The target is a UspA domain-containing protein from Mesangiospermae.

Target sequence: MAADRRVGIAVDFSPSSKNALKWAVDNVIRKGDHLILVAVRPEGHYDEGDQIQLWEATGSPLIPLSEFCDPIIMKRYGVKPDPETLDIVTTAARQTQIEVLMKIYWGDPREKLCEAIDTIPLSCIIVGNRGLGTLKRAIMGSVSNYVVNNASCPVTVVKHHV

Starting minibinder sequence: SALEVFLALLEEIEAIVVLKPGDKFDAEDFEGYDLFVFAVNEDEGEEPEFEDITEGSVPAEAIQEIMKDYFEDNPDGTLYVLARKKQ

Here is the predicted structure of the unmutated complex.
Amino acid sequence: MAADRRVGIAVDFSPSSKNALKWAVDNVIRKGDHLILVAVRPEGHYDEGDQIQLWEATGSPLIPLSEFCDPIIMKRYGVKPDPETLDIVTTAARQTQIEVLMKIYWGDPREKLCEAIDTIPLSCIIVGNRGLGTLKRAIMGSVSNYVVNNASCPVTVVKHHV
Amino acid sequence: SALEVFLALLEEIEAIVVLKPGDKFDAEDFEGYDLFVFAVNEDEGEEPEFEDITEGSVPAEAIQEIMKDYFEDNPDGTLYVLARKKQ
């Protein structure tokens, strides 16, 4: 029983990321799910000292919505979720009574998204589409392609029609 | 060709689900979608090869059986499920 499904969504607060988040809320998320926003930030040595080095190795704690909507709390992580992203997840939490959490990693998004899949763990992961070029690149960006090839759960790539 | 069909569908779909052996597909996530299944095979450094598995649309409920049948014979394979919203 227990809908312990952990639905991951890769977020970088871009229009494609927000489109994928809205798609996920509208189509995938159901009562009992945990929605895990996974953000990967560049490696950095900001004024958090030893705490930042630990987080670069393991990522942040899972941060509940009540905290990640608070800019004072989020300042120490160097992350400021945009107002639209906050509105989407706050509305979803209210309407479906799901738990929404954020986990922040620092490093290479290709490696860290796969780490998130394995260590949270995630039941599935949703990503926006990026990078079109040749046939393989026309479908996926380099991050999505890496995650698809290495993920231990289903990967959903959401197309952003601009 | 399978590639030509795949590329044409990219203009119509909202999402692609990539499935490997052992993955669970949740059909409830895709109620209201027509689904198209392709097998995608990559050799190192090569362009991927596509095989059109369903040759047309299937409902979301059909995916689990397609996965079972395909991965039984292709334990290292990958399936792409293209999702087009029904009219």

All structures here are predicted, and every binding outcome is computed from them rather than measured.

Binder L7, in the first helix, rests against target L135. What does L7M do?

Predicted binding is about the same, so the starting design remains the baseline. M7 finds no steady partner, which suggests that the L135 contact contributes little.

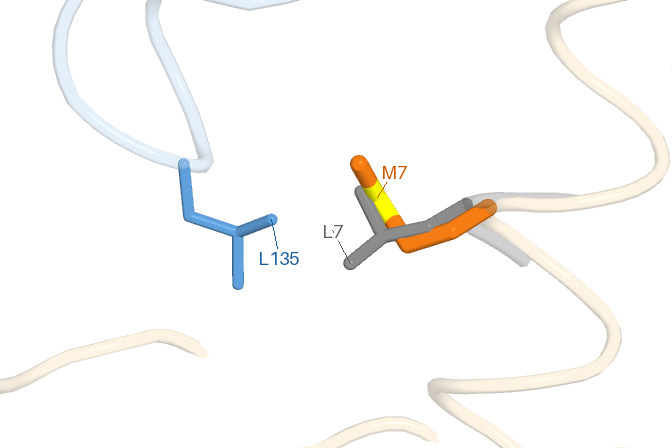
L7M near target L135, with the old side chain in gray, the new one in orange and target residues in blue. In every panel, a dashed line is a polar contact in that particular model; the text follows the consensus of the predictions, so the two can differ.

Binder L10 touches target I139 and hydrogen-bonds through its backbone to K159, L19 lies against target P154, and E42 forms a salt bridge with target K136. How do L10F, L19E and E42D fare together?

They are predicted to weaken binding greatly and are dropped. F10 keeps the old contacts and adds packing against target K159, but E19 only grazes P154, and D42 lacks the salt bridge. Binder K20 also loses a hydrogen bond to target A151. Placing a charge beside the nonpolar proline ring may be costly, though the mutations cannot be judged separately.

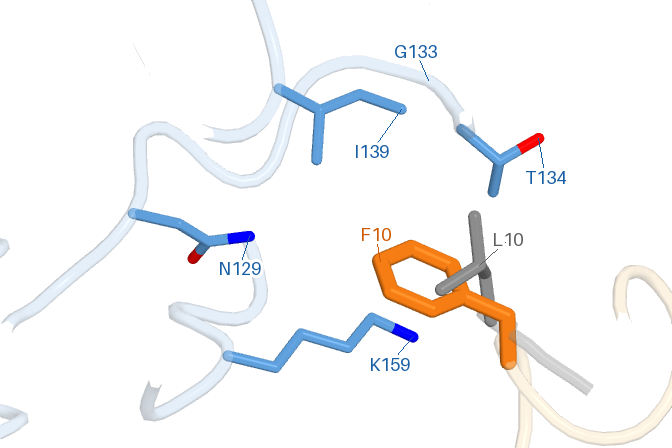
L10F among target N129, G133, T134, I139 and K159.

Two binder loop residues change in D26E with P48L: D26 forms salt bridges with target R5 and R30, while P48 brushes target L135 and K136. What follows?

The pair is predicted to weaken binding, and the baseline stands. L48 gains packing against target K136, but E26 hardly reaches either arginine, and binder E28 no longer lies against R30. The lost salt bridges are a plausible cause, although this design isolates neither mutation.

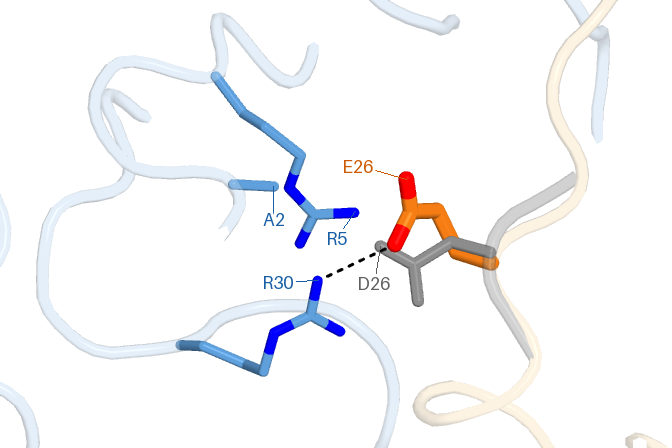
D26E with target A2, R5 and R30.

Binder Y33, on the second strand, hydrogen-bonds to target W23 and N27 and leans on N27, while K85, on the fourth, has no steady target contact. What comes of Y33F with K85R?

This design is predicted to strengthen binding and becomes the baseline. F33 sits against both W23 and N27, and R85 hydrogen-bonds to N27, though binder I13 loses its backbone bond to target H161. The two may divide the work, with phenylalanine covering the tryptophan and arginine supplying a polar partner, but either could account for the gain.

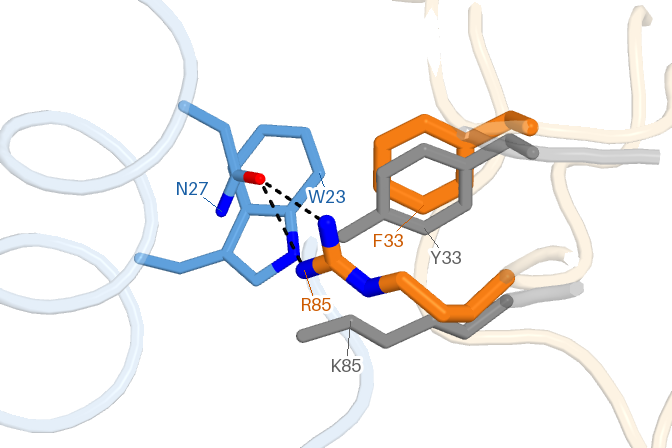
Y33F and K85R beside target W23 and N27.

Binder D23 sits in a loop against target C153 and P154. What is the effect of D23M?

The mutation is predicted to strengthen binding and is carried forward. M23 keeps both contacts and adds target S152, even as binder K20 loses hydrogen bonds to the backbone of target V148 and N149. A flexible, nonpolar side chain probably suits this uncharged patch better than a carboxylate, which is costly to shield from water.

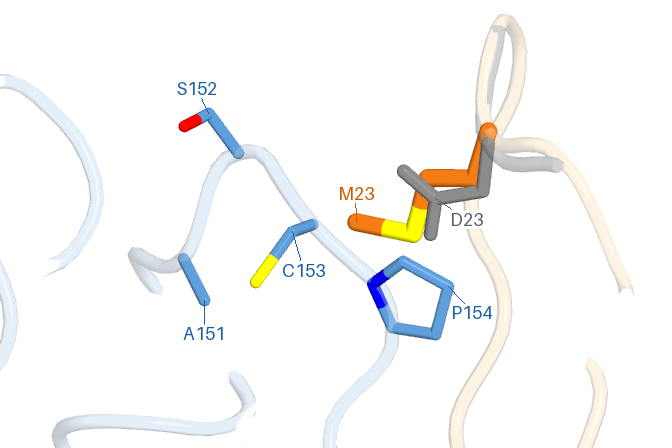
D23M with target A151, S152, C153 and P154.

In the baseline, binder L7 touches target L135, I13 skims target K159 and H161, and E42 now only brushes target N145 and N149. What happens with L7E, I13V and E42A?

Together they are predicted to strengthen binding, and all three join the baseline. E7 lies against target K136 and forms a salt bridge with it, V13 makes a backbone hydrogen bond to K159, and A42 has no steady contact. Nearby packing shifts: binder L10, I16 and P48 gain target K136, L135 and M140, respectively, while binder E14 and Y80 lose packing against W23 and M140. The gain may reflect this broader resettling, and no one mutation can claim it.

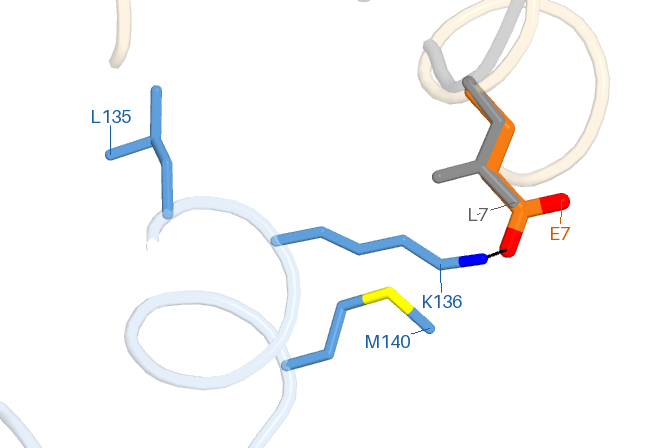
L7E near target L135, K136 and M140.

Binder Y80, on the fourth strand, now contacts target I139. Does Y80F change anything?

Modelled binding holds level, and Y80 stays. F80 meets I139 too, so the ring appears sufficient for this contact without the hydroxyl.

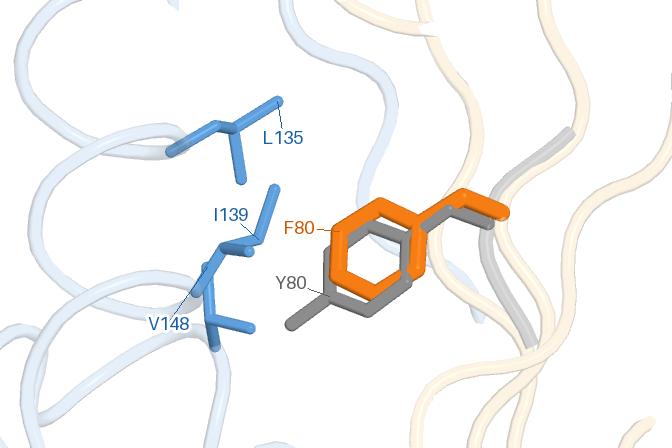
Y80F with target L135, I139 and V148.

Binder F30 reaches from a loop to target W23. How does F30L compare?

The prediction is essentially unchanged, as is the baseline. L30 scarcely meets W23, and other contacts slip, including the salt bridge from binder E7, while binder F25 gains target P154. These shifts may offset one another, but the contacts give no clear explanation.

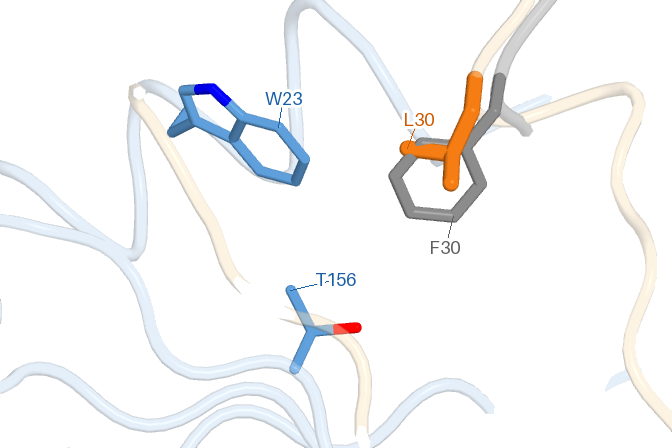
F30L beside target W23 and T156.

Binder D26 still pairs with target R5 and R30. What does D26E do alone on this baseline?

It leaves predicted binding about where it was and is not kept. E26 retains the salt bridge to R30, unlike in the earlier design with P48L. An acid that still engages R30 may be enough.

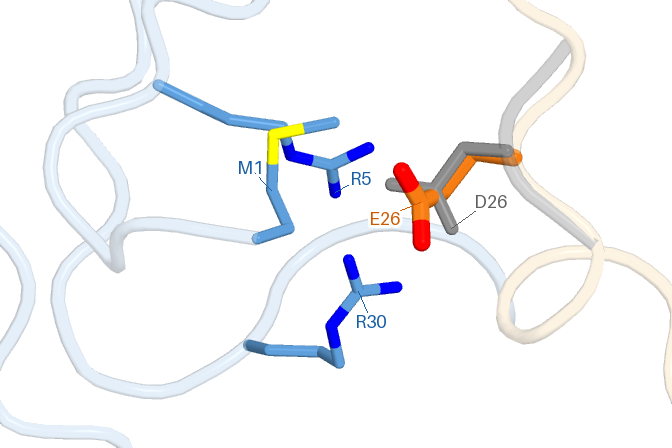
D26E with target M1, R5 and R30.

Binder L10 now lies against target L132 and K136, with its backbone bonded to K159, while loop residue V58 has no steady target contact. What results from L10N with V58I?

No appreciable change in binding is predicted, so neither is adopted. N10 gives up the packing, keeps the backbone bond and adds a hydrogen bond to K159, while I58 finds no partner. Elsewhere, binder E7 loses its salt bridge and V13 gains a backbone bond to target H161. New polar contacts may compensate for the losses.

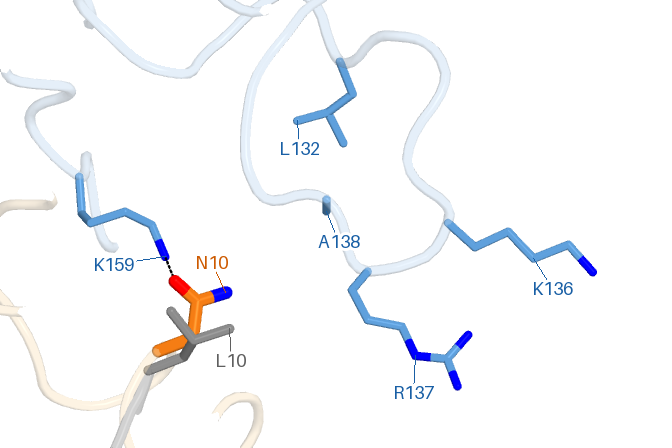
L10N among target L132, K136, R137, A138 and K159.

Binder E14, on the first strand, hydrogen-bonds to target W23 and pairs backbone to backbone with K159, while D26 bridges target R5 and R30. Where do E14L and D26K lead?

The combination is predicted to weaken binding sharply and is discarded. L14 preserves the backbone pairing but loses the bond to W23, and K26 replaces the salt bridges with a positive charge close to R30. Binder E7, L10 and E11 lose contacts too. Charge repulsion is a likely contributor, though E14L may share the blame.

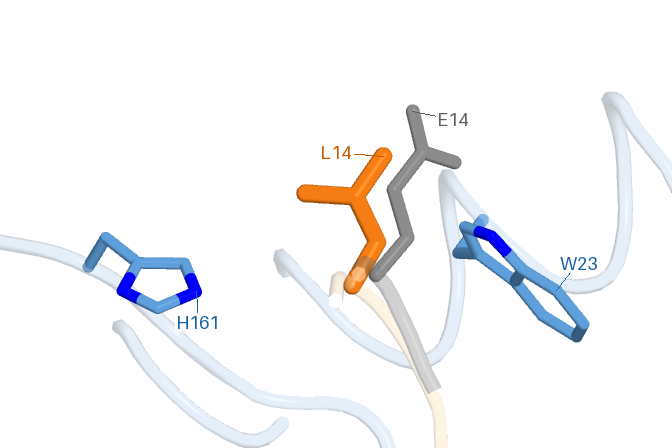
E14L near target W23 and H161.

Binder K20, in a loop, now rests on target N149. What about K20R?

Computed binding is much the same, and the baseline keeps lysine. R20 makes only glancing contact with target V148, N149 and A151, suggesting that close packing here matters little.

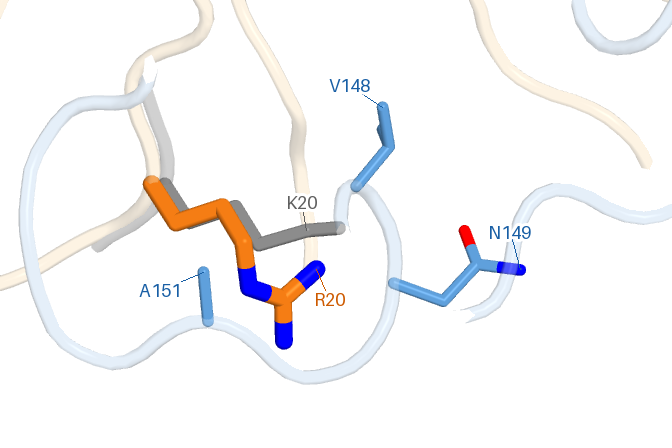
K20R with target V148, N149 and A151.

Binder E28, another loop residue, lies along target R30 and forms a salt bridge with it. How does E28Q fare?

The mutation is predicted to be roughly neutral and is not retained. Q28 stays against R30 and hydrogen-bonds to it. The charge may be dispensable because binder D26 and D29 still provide acids nearby.

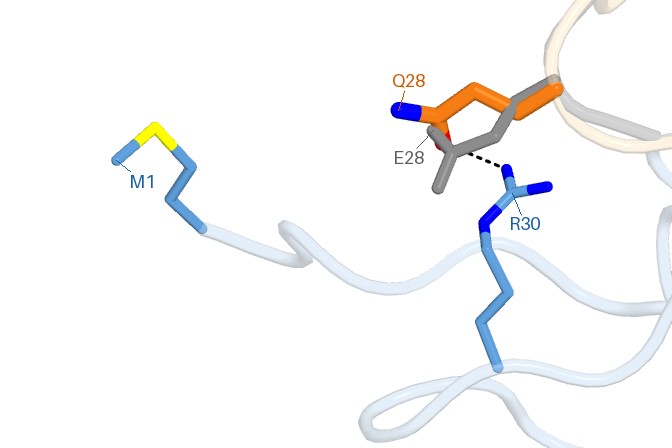
E28Q beside target M1 and R30.

Binder V13 bonds through its backbone to target K159, A15 on the first strand touches target W23, and D26 pairs with target R5 and R30. What do V13I, A15I and D26S do together?

They are predicted to weaken binding by a large margin, so the baseline stays. I13 keeps the backbone bond and I15 adds target V158, but S26 hardly touches the arginines. Binder E7 and L10 lose interactions with K136, and I16 with L135. The missing acid, crowding from the larger residue at 15, or both could be responsible.

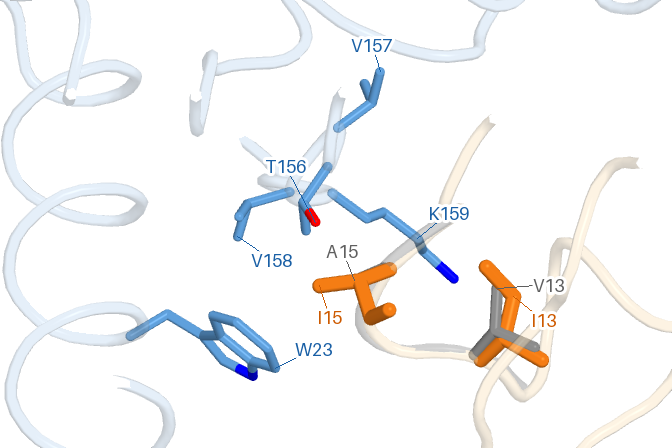
A15I and V13I with target W23, T156, V157, V158 and K159.

Binder F50, on the third strand, nestles against target I139 and M140. What does F50Y bring?

Predicted binding stays about level, and F50 remains. Y50 leaves both residues and just grazes target K136, while binder E7, I16 and P48 also lose contacts. The contacts do not explain why these losses cost so little.

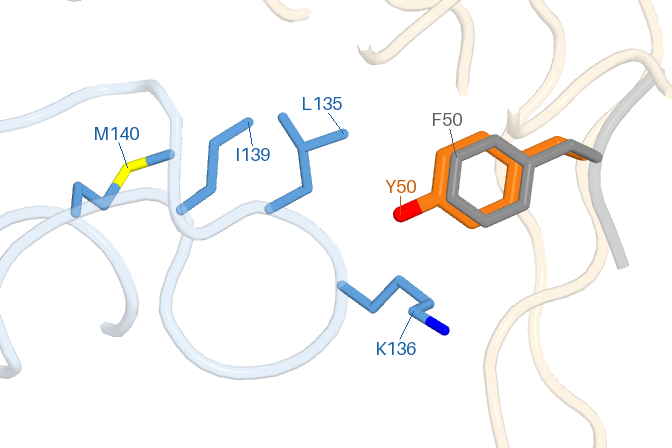
F50Y near target L135, K136, I139 and M140.

The best design carries L7E, I13V, D23M, Y33F, E42A and K85R. Together they are predicted to strengthen binding greatly over the start, and the interface is modelled with confidence.

Final sequence: SALEVFEALLEEVEAIVVLKPGMKFDAEDFEGFDLFVFAVNADEGEEPEFEDITEGSVPAEAIQEIMKDYFEDNPDGTLYVLARRKQ

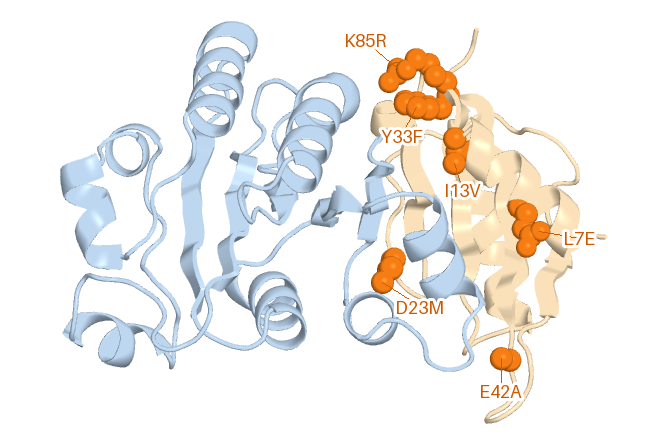
The whole final complex, with the target in pale blue, the binder in pale orange and side chains that differ from the start as orange spheres.

The predictions favor a binder whose first strand pairs with the target's, with binder E14, I16 and V18 bonding backbone to backbone with target K159, V157 and V155. Around it, they favor nonpolar M23 against target S152 to P154, aromatic F33 together with R85 at target W23 and N27, and acids at binder 26 and 29 facing target R5 and R30. Acidic E7 near target K136 is favored in company with V13 and A42.

The binder's nonpolar contacts around target L135, I139 and M140 tolerate several substitutions, as do binder positions 20, 28 and 30. The predictions argue against removing or reversing the charge at binder 26, and for caution with a charge at 19, leucine at 14 or extra bulk at 15, although each of these warnings comes from a design with several mutations.